# Tuning an antibody Fv against a thiamine-binding protein domain

The target is a thiamine-binding protein domain-containing protein from Bacteroidota, and the sequence used here may be just one domain of it. The binder is an antibody Fv with a heavy and a light chain. The starting design has no reliable placement on the target, so its contacts cannot be assigned.

Target sequence: MEKQVTAEMSFFPVQTGDYKSEINKAIEIIRGFNLEYKIGLLSTTVRGDQTLIFKMVYKVFSSMDEQCKFVLSVKYSNLPL

Starting design: VH: QVQLVQSGAEVKKPGSSVKVSCKASGGTSNNFSVSWVRQAPGQGLEWMGWIPRVGNVTNYAQKFQGRVIITADESSNTAYMELNSLKSEDTAVYYCAKPIREVTESGIVKFRRFLGIWGQGTMVTVSS VL: DIVLTQTPLSLPVSLGDQASISCRSSQSVLHSDGYNALHWYLQKPGQSPKLLIYKGSNRASGVPDRFSGSGSGTDFTLKISRVEAEDLGVYFCSQSVSVYATTFGAGTKLELK

Here is the predicted structure of the unmutated complex.
Amino acid sequence: MEKQVTAEMSFFPVQTGDYKSEINKAIEIIRGFNLEYKIGLLSTTVRGDQTLIFKMVYKVFSSMDEQCKFVLSVKYSNLPL
Amino acid sequence: QVQLVQSGAEVKKPGSSVKVSCKASGGTSNNFSVSWVRQAPGQGLEWMGWIPRVGNVTNYAQKFQGRVIITADESSNTAYMELNSLKSEDTAVYYCAKPIREVTESGIVKFRRFLGIWGQGTMVTVSS
Amino acid sequence: DIVLTQTPLSLPVSLGDQASISCRSSQSVLHSDGYNALHWYLQKPGQSPKLLIYKGSNRASGVPDRFSGSGSGTDFTLKISRVEAEDLGVYFCSQSVSVYATTFGAGTKLELK
Repeated sequence: MEKQVTAEMSFFPVQTGDYKSEINKAIEIIRGFNLEYKIGLLSTTVRGDQTLIFKMVYKVFSSMDEQCKFVLSVKYSNLPL
Repeated sequence: QVQLVQSGAEVKKPGSSVKVSCKASGGTSNNFSVSWVRQAPGQGLEWMGWIPRVGNVTNYAQKFQGRVIITADESSNTAYMELNSLKSEDTAVYYCAKPIREVTESGIVKFRRFLGIWGQGTMVTVSS
Repeated sequence: DIVLTQTPLSLPVSLGDQASISCRSSQSVLHSDGYNALHWYLQKPGQSPKLLIYKGSNRASGVPDRFSGSGSGTDFTLKISRVEAEDLGVYFCSQSVSVYATTFGAGTKLELK
């Protein structure tokens, strides 16, 4: 089964002087899921199978929780794009 | 430049299991994703399933549901395929293969399911 | 599942001949992104398959221009303009239009007469 979901993700590290490094770590996690993605100026958009999308978001949060304090903002859509 | 190196040949008895490894070398690509394809002697290619490099959400061909387990170890860039309850018809060369990543003009990165890099193959013989 | 039927299953040739291999799919392999999700692989004796043609007509890196792919929808053809000894082996077509169900044709053995 492949239900397509789009997630728009914004990862905001806080309480760190090396915020670009933390953002790059989060992006590398996203890349590892082999989902369709686009890195924008303010957010990263990821599209793919529903199960993979939610697992990817969980993995970003759980992995980065060990690295820094952050806010992760996610919008989900089931619209065809 | 990136190479997939698989574990060595195995001889197994019916009813046992086999676990084949596939290690990516020569790169640190976050594009590591592995499909498994097998080929019985004198026969064609049969797709078994795939896994992304990160996370363990897998997609298996219906024929292998319940018998195959595909996993990955991110720290070692190694993927594994375990096939359980082996039968003589599972005698085959097992390949791991890596799909292709494309970037569109608009900057969208897409994963395509055609297989650009193949491992050398692992012969698994199932006999009594 | 999408069935791919290759013809012929065996293709005897002399070096320098033109060769043509057909792959017909049971359903359209037109991907939602607008490309034909039909690909060709060559497996030489004792070797792993290697990608030759992807998306119907694009040559993979390092593949000589004597190889060409054409077709759309359900009917695809691989042509070799002048067969060389290193071209001998088994050619497989494959489709990837289904997200979770890759399939292969049965193969076409290109061999010397």

All structures and binding changes here are computed predictions, not measurements. Each candidate is built from the best design so far, called the incumbent, and compared with it. Residues are numbered sequentially along each chain rather than by an antibody numbering scheme.

## Light A37Q

The first candidate swaps a small alanine in CDR-L1 for a longer, polar glutamine. Light A37 has no known partner on the target.

The predicted effect of A37Q on binding, relative to the incumbent, is to reduce it. The Fv still has no settled position, so contacts cannot explain the loss. The starting design stays in place.

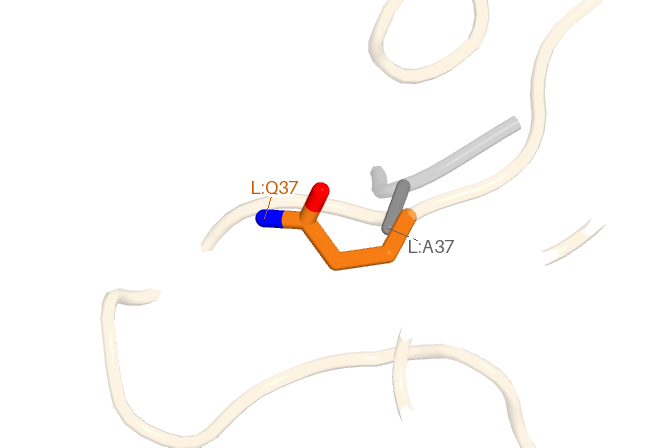
Light A37Q, with the old side chain in gray and the new one in orange; target residues are blue in the close-ups, but none is near enough to appear here. Dashes in these pictures mark polar contacts in a single prediction; the text follows the consensus of the predictions, so the two can differ.

## Heavy G107W

Heavy G107 lies in the long CDR-H3 loop, with no assignable contacts. This replacement exchanges the smallest residue for the largest.

The G107W variant is predicted to bind less tightly than the incumbent, and its placement remains uncertain. Glycine allows backbone turns that other residues make with difficulty, so tryptophan may disturb the loop's shape or simply crowd it. Glycine is kept.

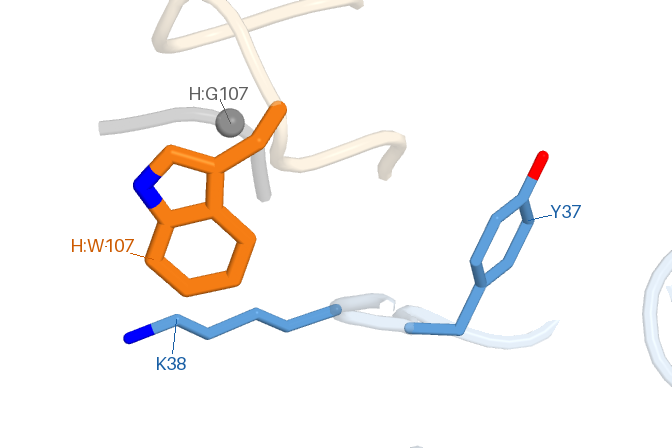
Heavy G107W, shown with target Y37 and K38.

## Heavy F111L

Further along CDR-H3, heavy F111 also lacks a defined partner. Leucine keeps the position hydrophobic while removing the aromatic ring.

After F111L, the binder is expected to lose affinity relative to the incumbent. No dependable binding mode emerges, and the cause is unclear. The replacement is dropped.

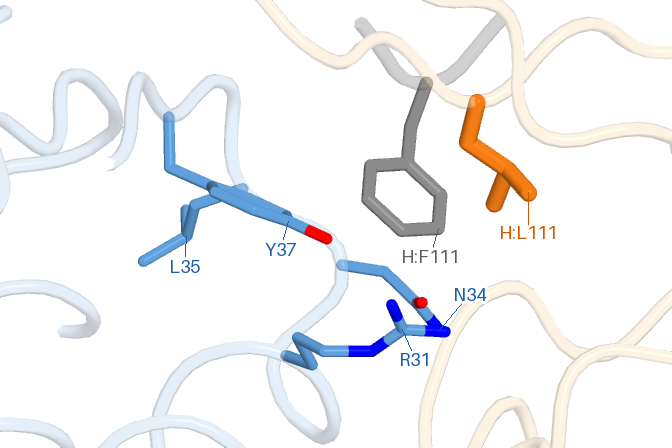
Heavy F111L, shown with target R31, N34, L35 and Y37.

## Heavy K110N

The neighboring heavy K110 has no established contacts either. Asparagine shortens its side chain and removes the positive charge.

The binder bearing K110N is modelled as sticking to the target worse than the incumbent. It may have lost a useful attraction to an acidic target residue, although the docking is too uncertain to show this. Lysine stays.

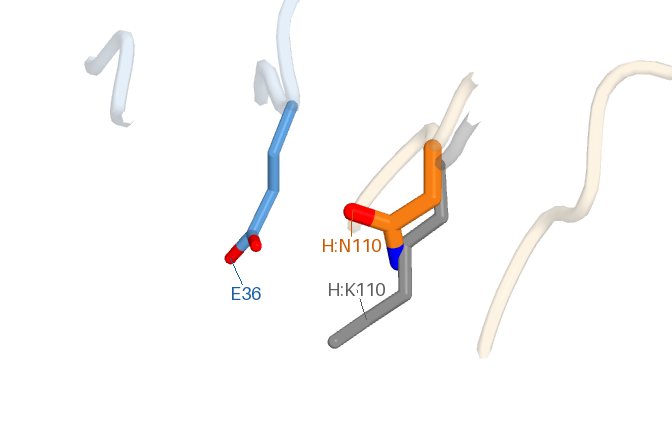
Heavy K110N, shown with target E36.

## Heavy P52Y

Heavy P52, in CDR-H2, cannot be paired with any target residue. Tyrosine frees the backbone from proline's ring and adds a bulky aromatic side chain.

Relative to the incumbent, P52Y reduces predicted binding. The Fv again fails to settle. Proline may help to shape this loop, but no contacts are available to test that idea, and the candidate is set aside.

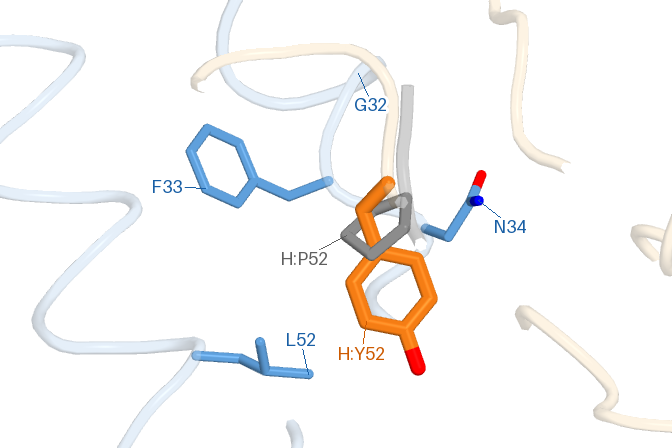
Heavy P52Y, shown with target G32, F33, N34 and L52.

## Heavy I108V

Back in CDR-H3, heavy I108 has no identifiable partner. Valine is one carbon smaller and, like isoleucine, branches at the beta carbon, next to the backbone.

The I108V variant is predicted to bind about as tightly as the incumbent, and its position is still unresolved. So conservative a change probably leaves the loop much as it was. The starting design remains the incumbent.

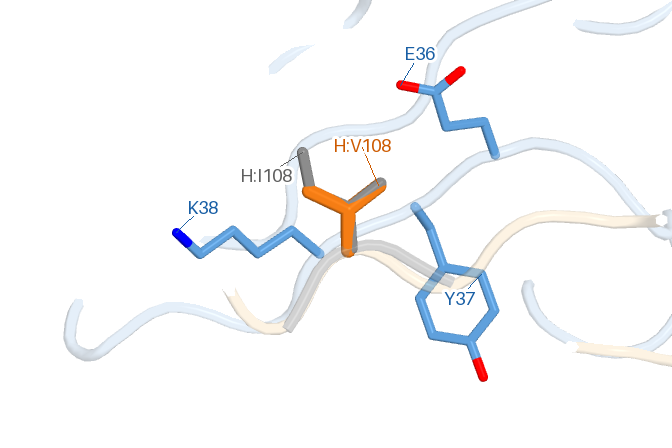
Heavy I108V, shown with target E36, Y37 and K38.

## Heavy F111P

This candidate returns to heavy F111, whose contacts are undefined, and puts in proline, which locks part of the backbone into a ring.

After F111P, the binder shows a predicted gain in affinity over the incumbent. The Fv now takes up a definite position, with heavy P111 resting against target N34, L35 and E36, where a loop runs into a strand. Since leucine did not help here, a smaller hydrophobic side chain is apparently not enough. More likely, proline holds CDR-H3 in a shape that fits this stretch. F111P becomes the incumbent.

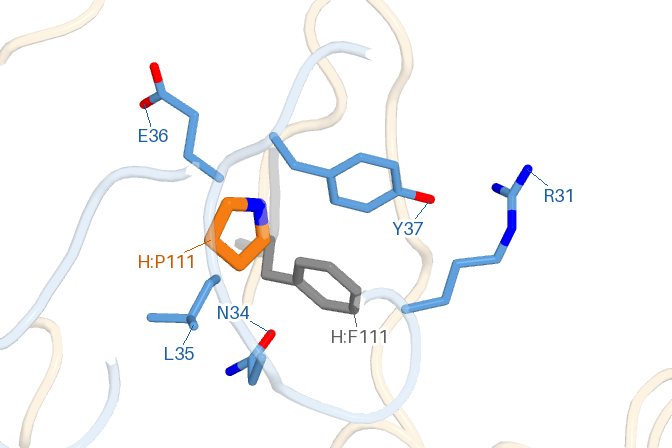
Heavy F111P, shown with target R31, N34, L35, E36 and Y37.

## Light V99I

Light V99, in CDR-L3, only grazes target E2. Isoleucine extends it by one carbon.

The binder bearing V99I is expected to hold the target about as well as the incumbent does. The contact with E2 remains marginal, and a little more hydrocarbon probably has little to offer a charged residue at the chain's end. Valine is retained.

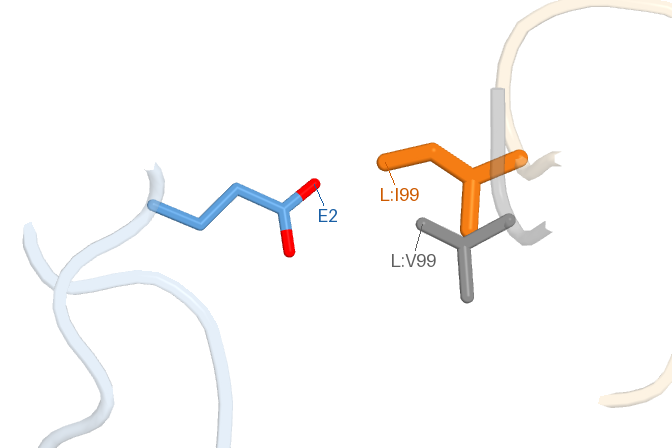
Light V99I, shown with target E2.

## Heavy P111S

Heavy P111 sits against target N34, L35 and E36. Serine is also small, but it is polar and leaves the backbone flexible.

What P111S does to predicted binding is to reduce it sharply from the incumbent's level, and the defined placement disappears. Phenylalanine, leucine and serine all leave the Fv unsettled, which suggests that proline's rigid ring matters more than size alone. Proline stays.

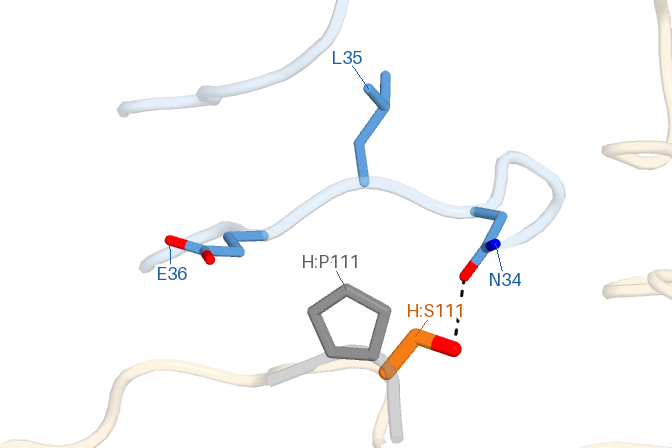
Heavy P111S, shown with target N34, L35 and E36.

## Light H31F

Light H31, in CDR-L1, makes no consistent contact with the target. Phenylalanine replaces its polar ring with a hydrophobic one.

The H31F variant is predicted to bind more tightly than the incumbent. Light F31 has no lasting contact either, but the Fv shifts on the target. Heavy R53 gains a hydrogen bond to the backbone of target E28, while heavy N56 gains one to the backbone of G32 and leans against F33. Heavy P111 loses touch with target L35.

The benefit therefore appears to be indirect, perhaps through a repositioning that brings CDR-H2 against the target helix. How phenylalanine would cause this is not evident. H31F joins F111P in the incumbent.

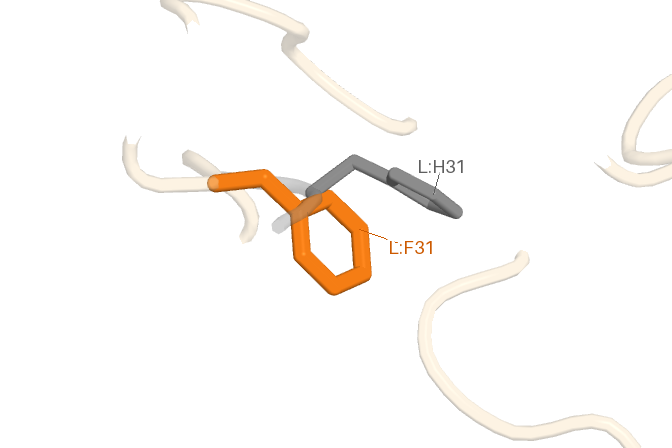
Light H31F, with the old binder laid onto the new pose and no target residue close enough to be drawn.

## Heavy I108K

In the incumbent, heavy I108 lies against E36 and K38 on the target strand. Lysine brings a long, flexible, positively charged side chain.

After I108K, the binder is expected to suffer a large loss in affinity relative to the incumbent, and it no longer docks reliably. Although target E36 might seem a good partner, target K38 and heavy K110 are also nearby. Repulsion among the lysines, or the loss of a compact branched side chain, could be responsible. The replacement is rejected.

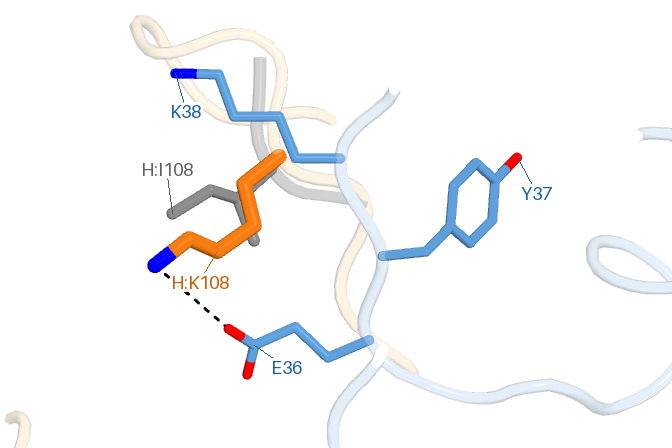
Heavy I108K, shown with target E36, Y37 and K38.

## Light Q27V

Light Q27, in CDR-L1, just brushes target M1. Valine is shorter and nonpolar.

The binder bearing Q27V is modelled as sticking about as well as the incumbent. Valine makes no regular contact with the target. Elsewhere, heavy R53 and N56 lose their hydrogen bonds to the backbone of target E28 and G32, and R53 no longer rests on G32. That these losses cost so little cautions against crediting any single bond for a result. The incumbent is unchanged.

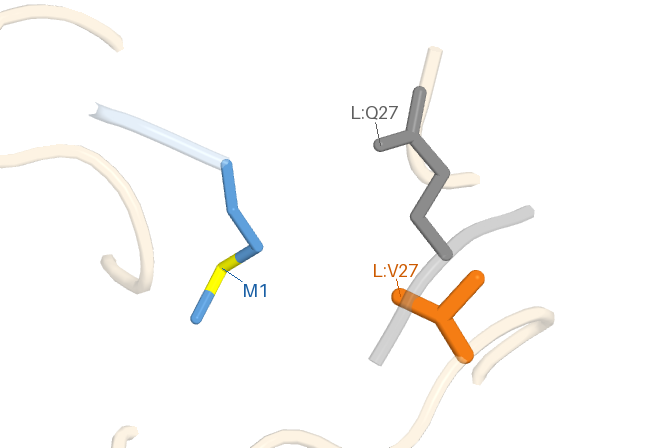
Light Q27V, shown with target M1.

## Heavy I108L

Heavy I108, which touches target E36 and K38, now becomes leucine. The size is the same, but the branch moves one carbon away from the backbone.

The computed effect of I108L is to weaken binding relative to the incumbent. Leucine meets E36 but not K38. Heavy P111 regains target L35, while heavy R101 loses its hydrogen bond to the backbone of target F33. Beta-branched residues favor an extended backbone, so moving the branch may alter how CDR-H3 lies along the strand. This would also fit the earlier tolerance of valine. The candidate is discarded.

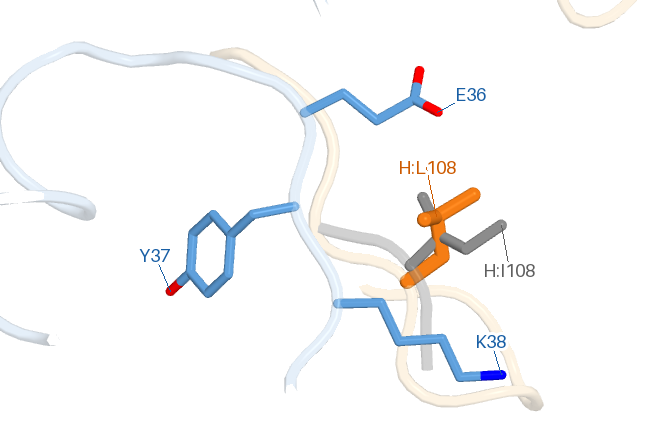
Heavy I108L, shown with target E36, Y37 and K38.

## Heavy I108T

This candidate puts threonine in place of heavy I108, again beside target E36 and K38. Threonine is smaller, beta-branched and carries a hydroxyl group.

The I108T variant is predicted to bind far more tightly than the incumbent. Heavy T108 rests on target E36, and light Y100 gains a contact with target E2. Both threonine and leucine give up K38, so that contact cannot account for their opposite outcomes.

A plausible reading is that threonine preserves the extended backbone while suiting a charged surface better than a pure hydrocarbon does. Valine has a similar shape and brought no gain, which points to the hydroxyl, although valine was tested before the Fv had a settled position. I108T is carried forward.

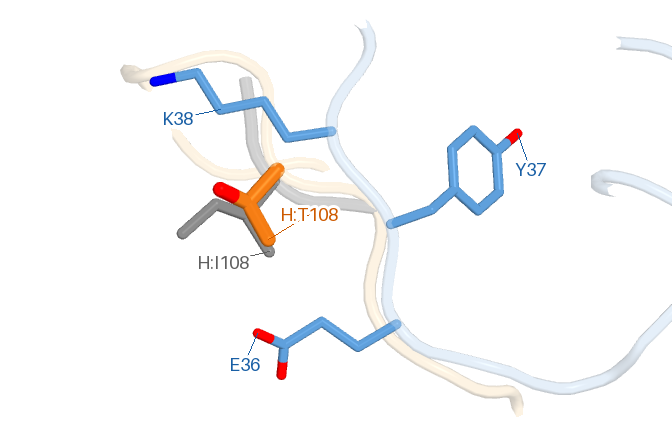
Heavy I108T, shown with target E36, Y37 and K38.

## Heavy N31H

Heavy N31, in CDR-H1, makes only glancing contact with target R31. Histidine puts a bulkier ring beside the target helix.

After N31H, the binder's predicted affinity falls far below the incumbent's. The histidine merely skims target E28, and heavy V54 comes to rest on target G32 and F33. However, heavy N56 loses both its hydrogen bond and its packing with G32, and heavy R101 loses its bond to the backbone of F33. The ring probably disturbs how neighboring loops meet the end of the helix. Asparagine stays.

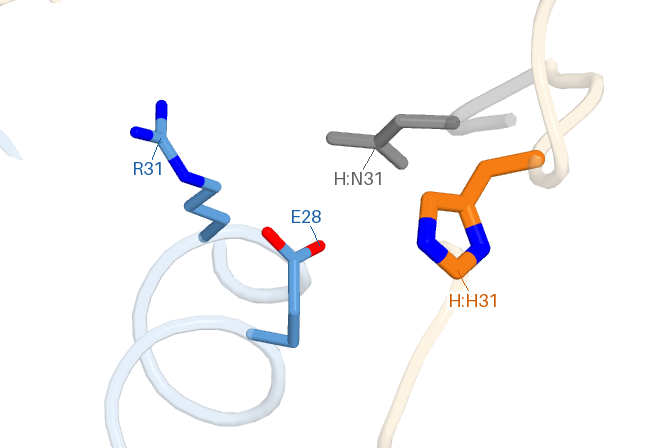
Heavy N31H, shown with target E28 and R31.

## Heavy S33N

Heavy S33, also in CDR-H1, has no persistent target contact. Asparagine offers a longer side chain with an amide group.

The binder bearing S33N is expected to stick far worse than the incumbent. The new asparagine forms a hydrogen bond to the backbone of target G32, but the Fv shifts. Heavy W50 picks up target F33 and light V99 picks up target L52, while heavy R53 loses its bond to E28 and heavy N56 loses its hold on G32. The asparagine may be displacing N56 and drawing the Fv into a poorer overall fit. Serine is kept.

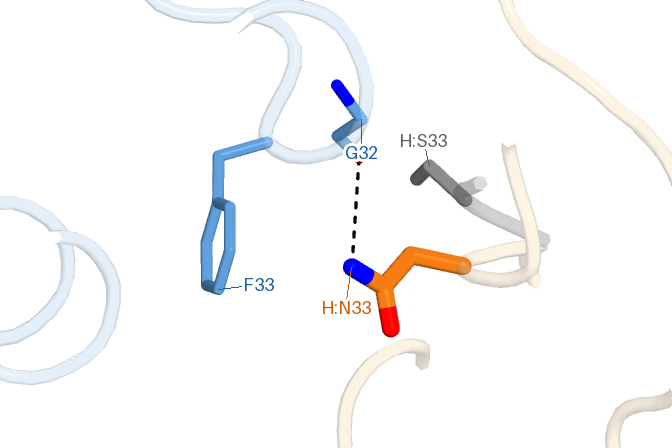
Heavy S33N, with the old binder laid onto the new pose, shown with target G32 and F33.

## The resulting design

The best design carries heavy I108T, heavy F111P and light H31F. It is predicted to bind far better than the starting design, though its modelled interface is only moderately certain.

Final design: VH: QVQLVQSGAEVKKPGSSVKVSCKASGGTSNNFSVSWVRQAPGQGLEWMGWIPRVGNVTNYAQKFQGRVIITADESSNTAYMELNSLKSEDTAVYYCAKPIREVTESGTVKPRRFLGIWGQGTMVTVSS VL: DIVLTQTPLSLPVSLGDQASISCRSSQSVLFSDGYNALHWYLQKPGQSPKLLIYKGSNRASGVPDRFSGSGSGTDFTLKISRVEAEDLGVYFCSQSVSVYATTFGAGTKLELK

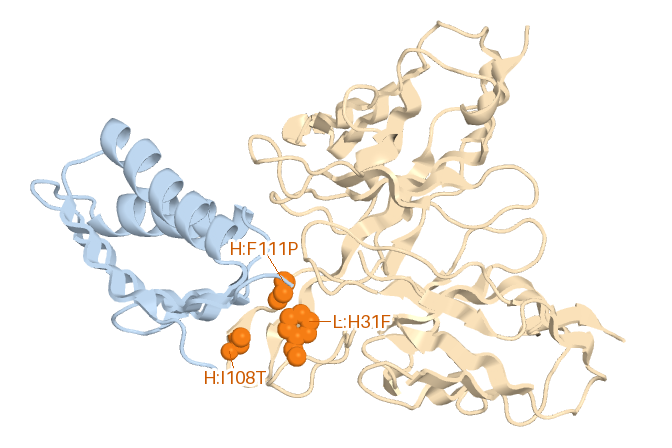
The whole final complex, with the target in pale blue, the binder in pale orange and the side chains that differ from the start as orange spheres.

## What this target wants from a binder

The predictions favor a binder that follows the target from the helix at E28 through the loop to the strand at K38, making heavy use of backbone hydrogen bonds. CDR-H3 carries most of this interface. Heavy R101 donates bonds to the backbone of target R31, F33 and L35. Heavy V109 pairs backbone to backbone with target Y37, and heavy S106 and R112 use their own backbones to bond with K38 and N34.

Within that loop, the preferred side chains are a rigid proline at heavy 111, against target N34 to E36, and a small, polar, beta-branched threonine at heavy 108. Heavy K110 supplies the positive charge for a salt bridge with target E36.

On one flank, heavy R53 and N56 offer hydrogen bond donors to the helix backbone, and heavy W50 rests on target N34. On the other, light S98 bonds to target E2, while the aromatic light Y100 lies against E2, D49 and L52 and bonds to D49. Phenylalanine is favored at light 31, apparently indirectly.

The predictions argue against lysine or leucine at heavy 108, giving up proline at heavy 111, and the larger residues tried at heavy 31 and 33. With less structural evidence, they also favor keeping heavy P52, G107 and light A37. A new contact is worth having only if the rest of the interface still fits.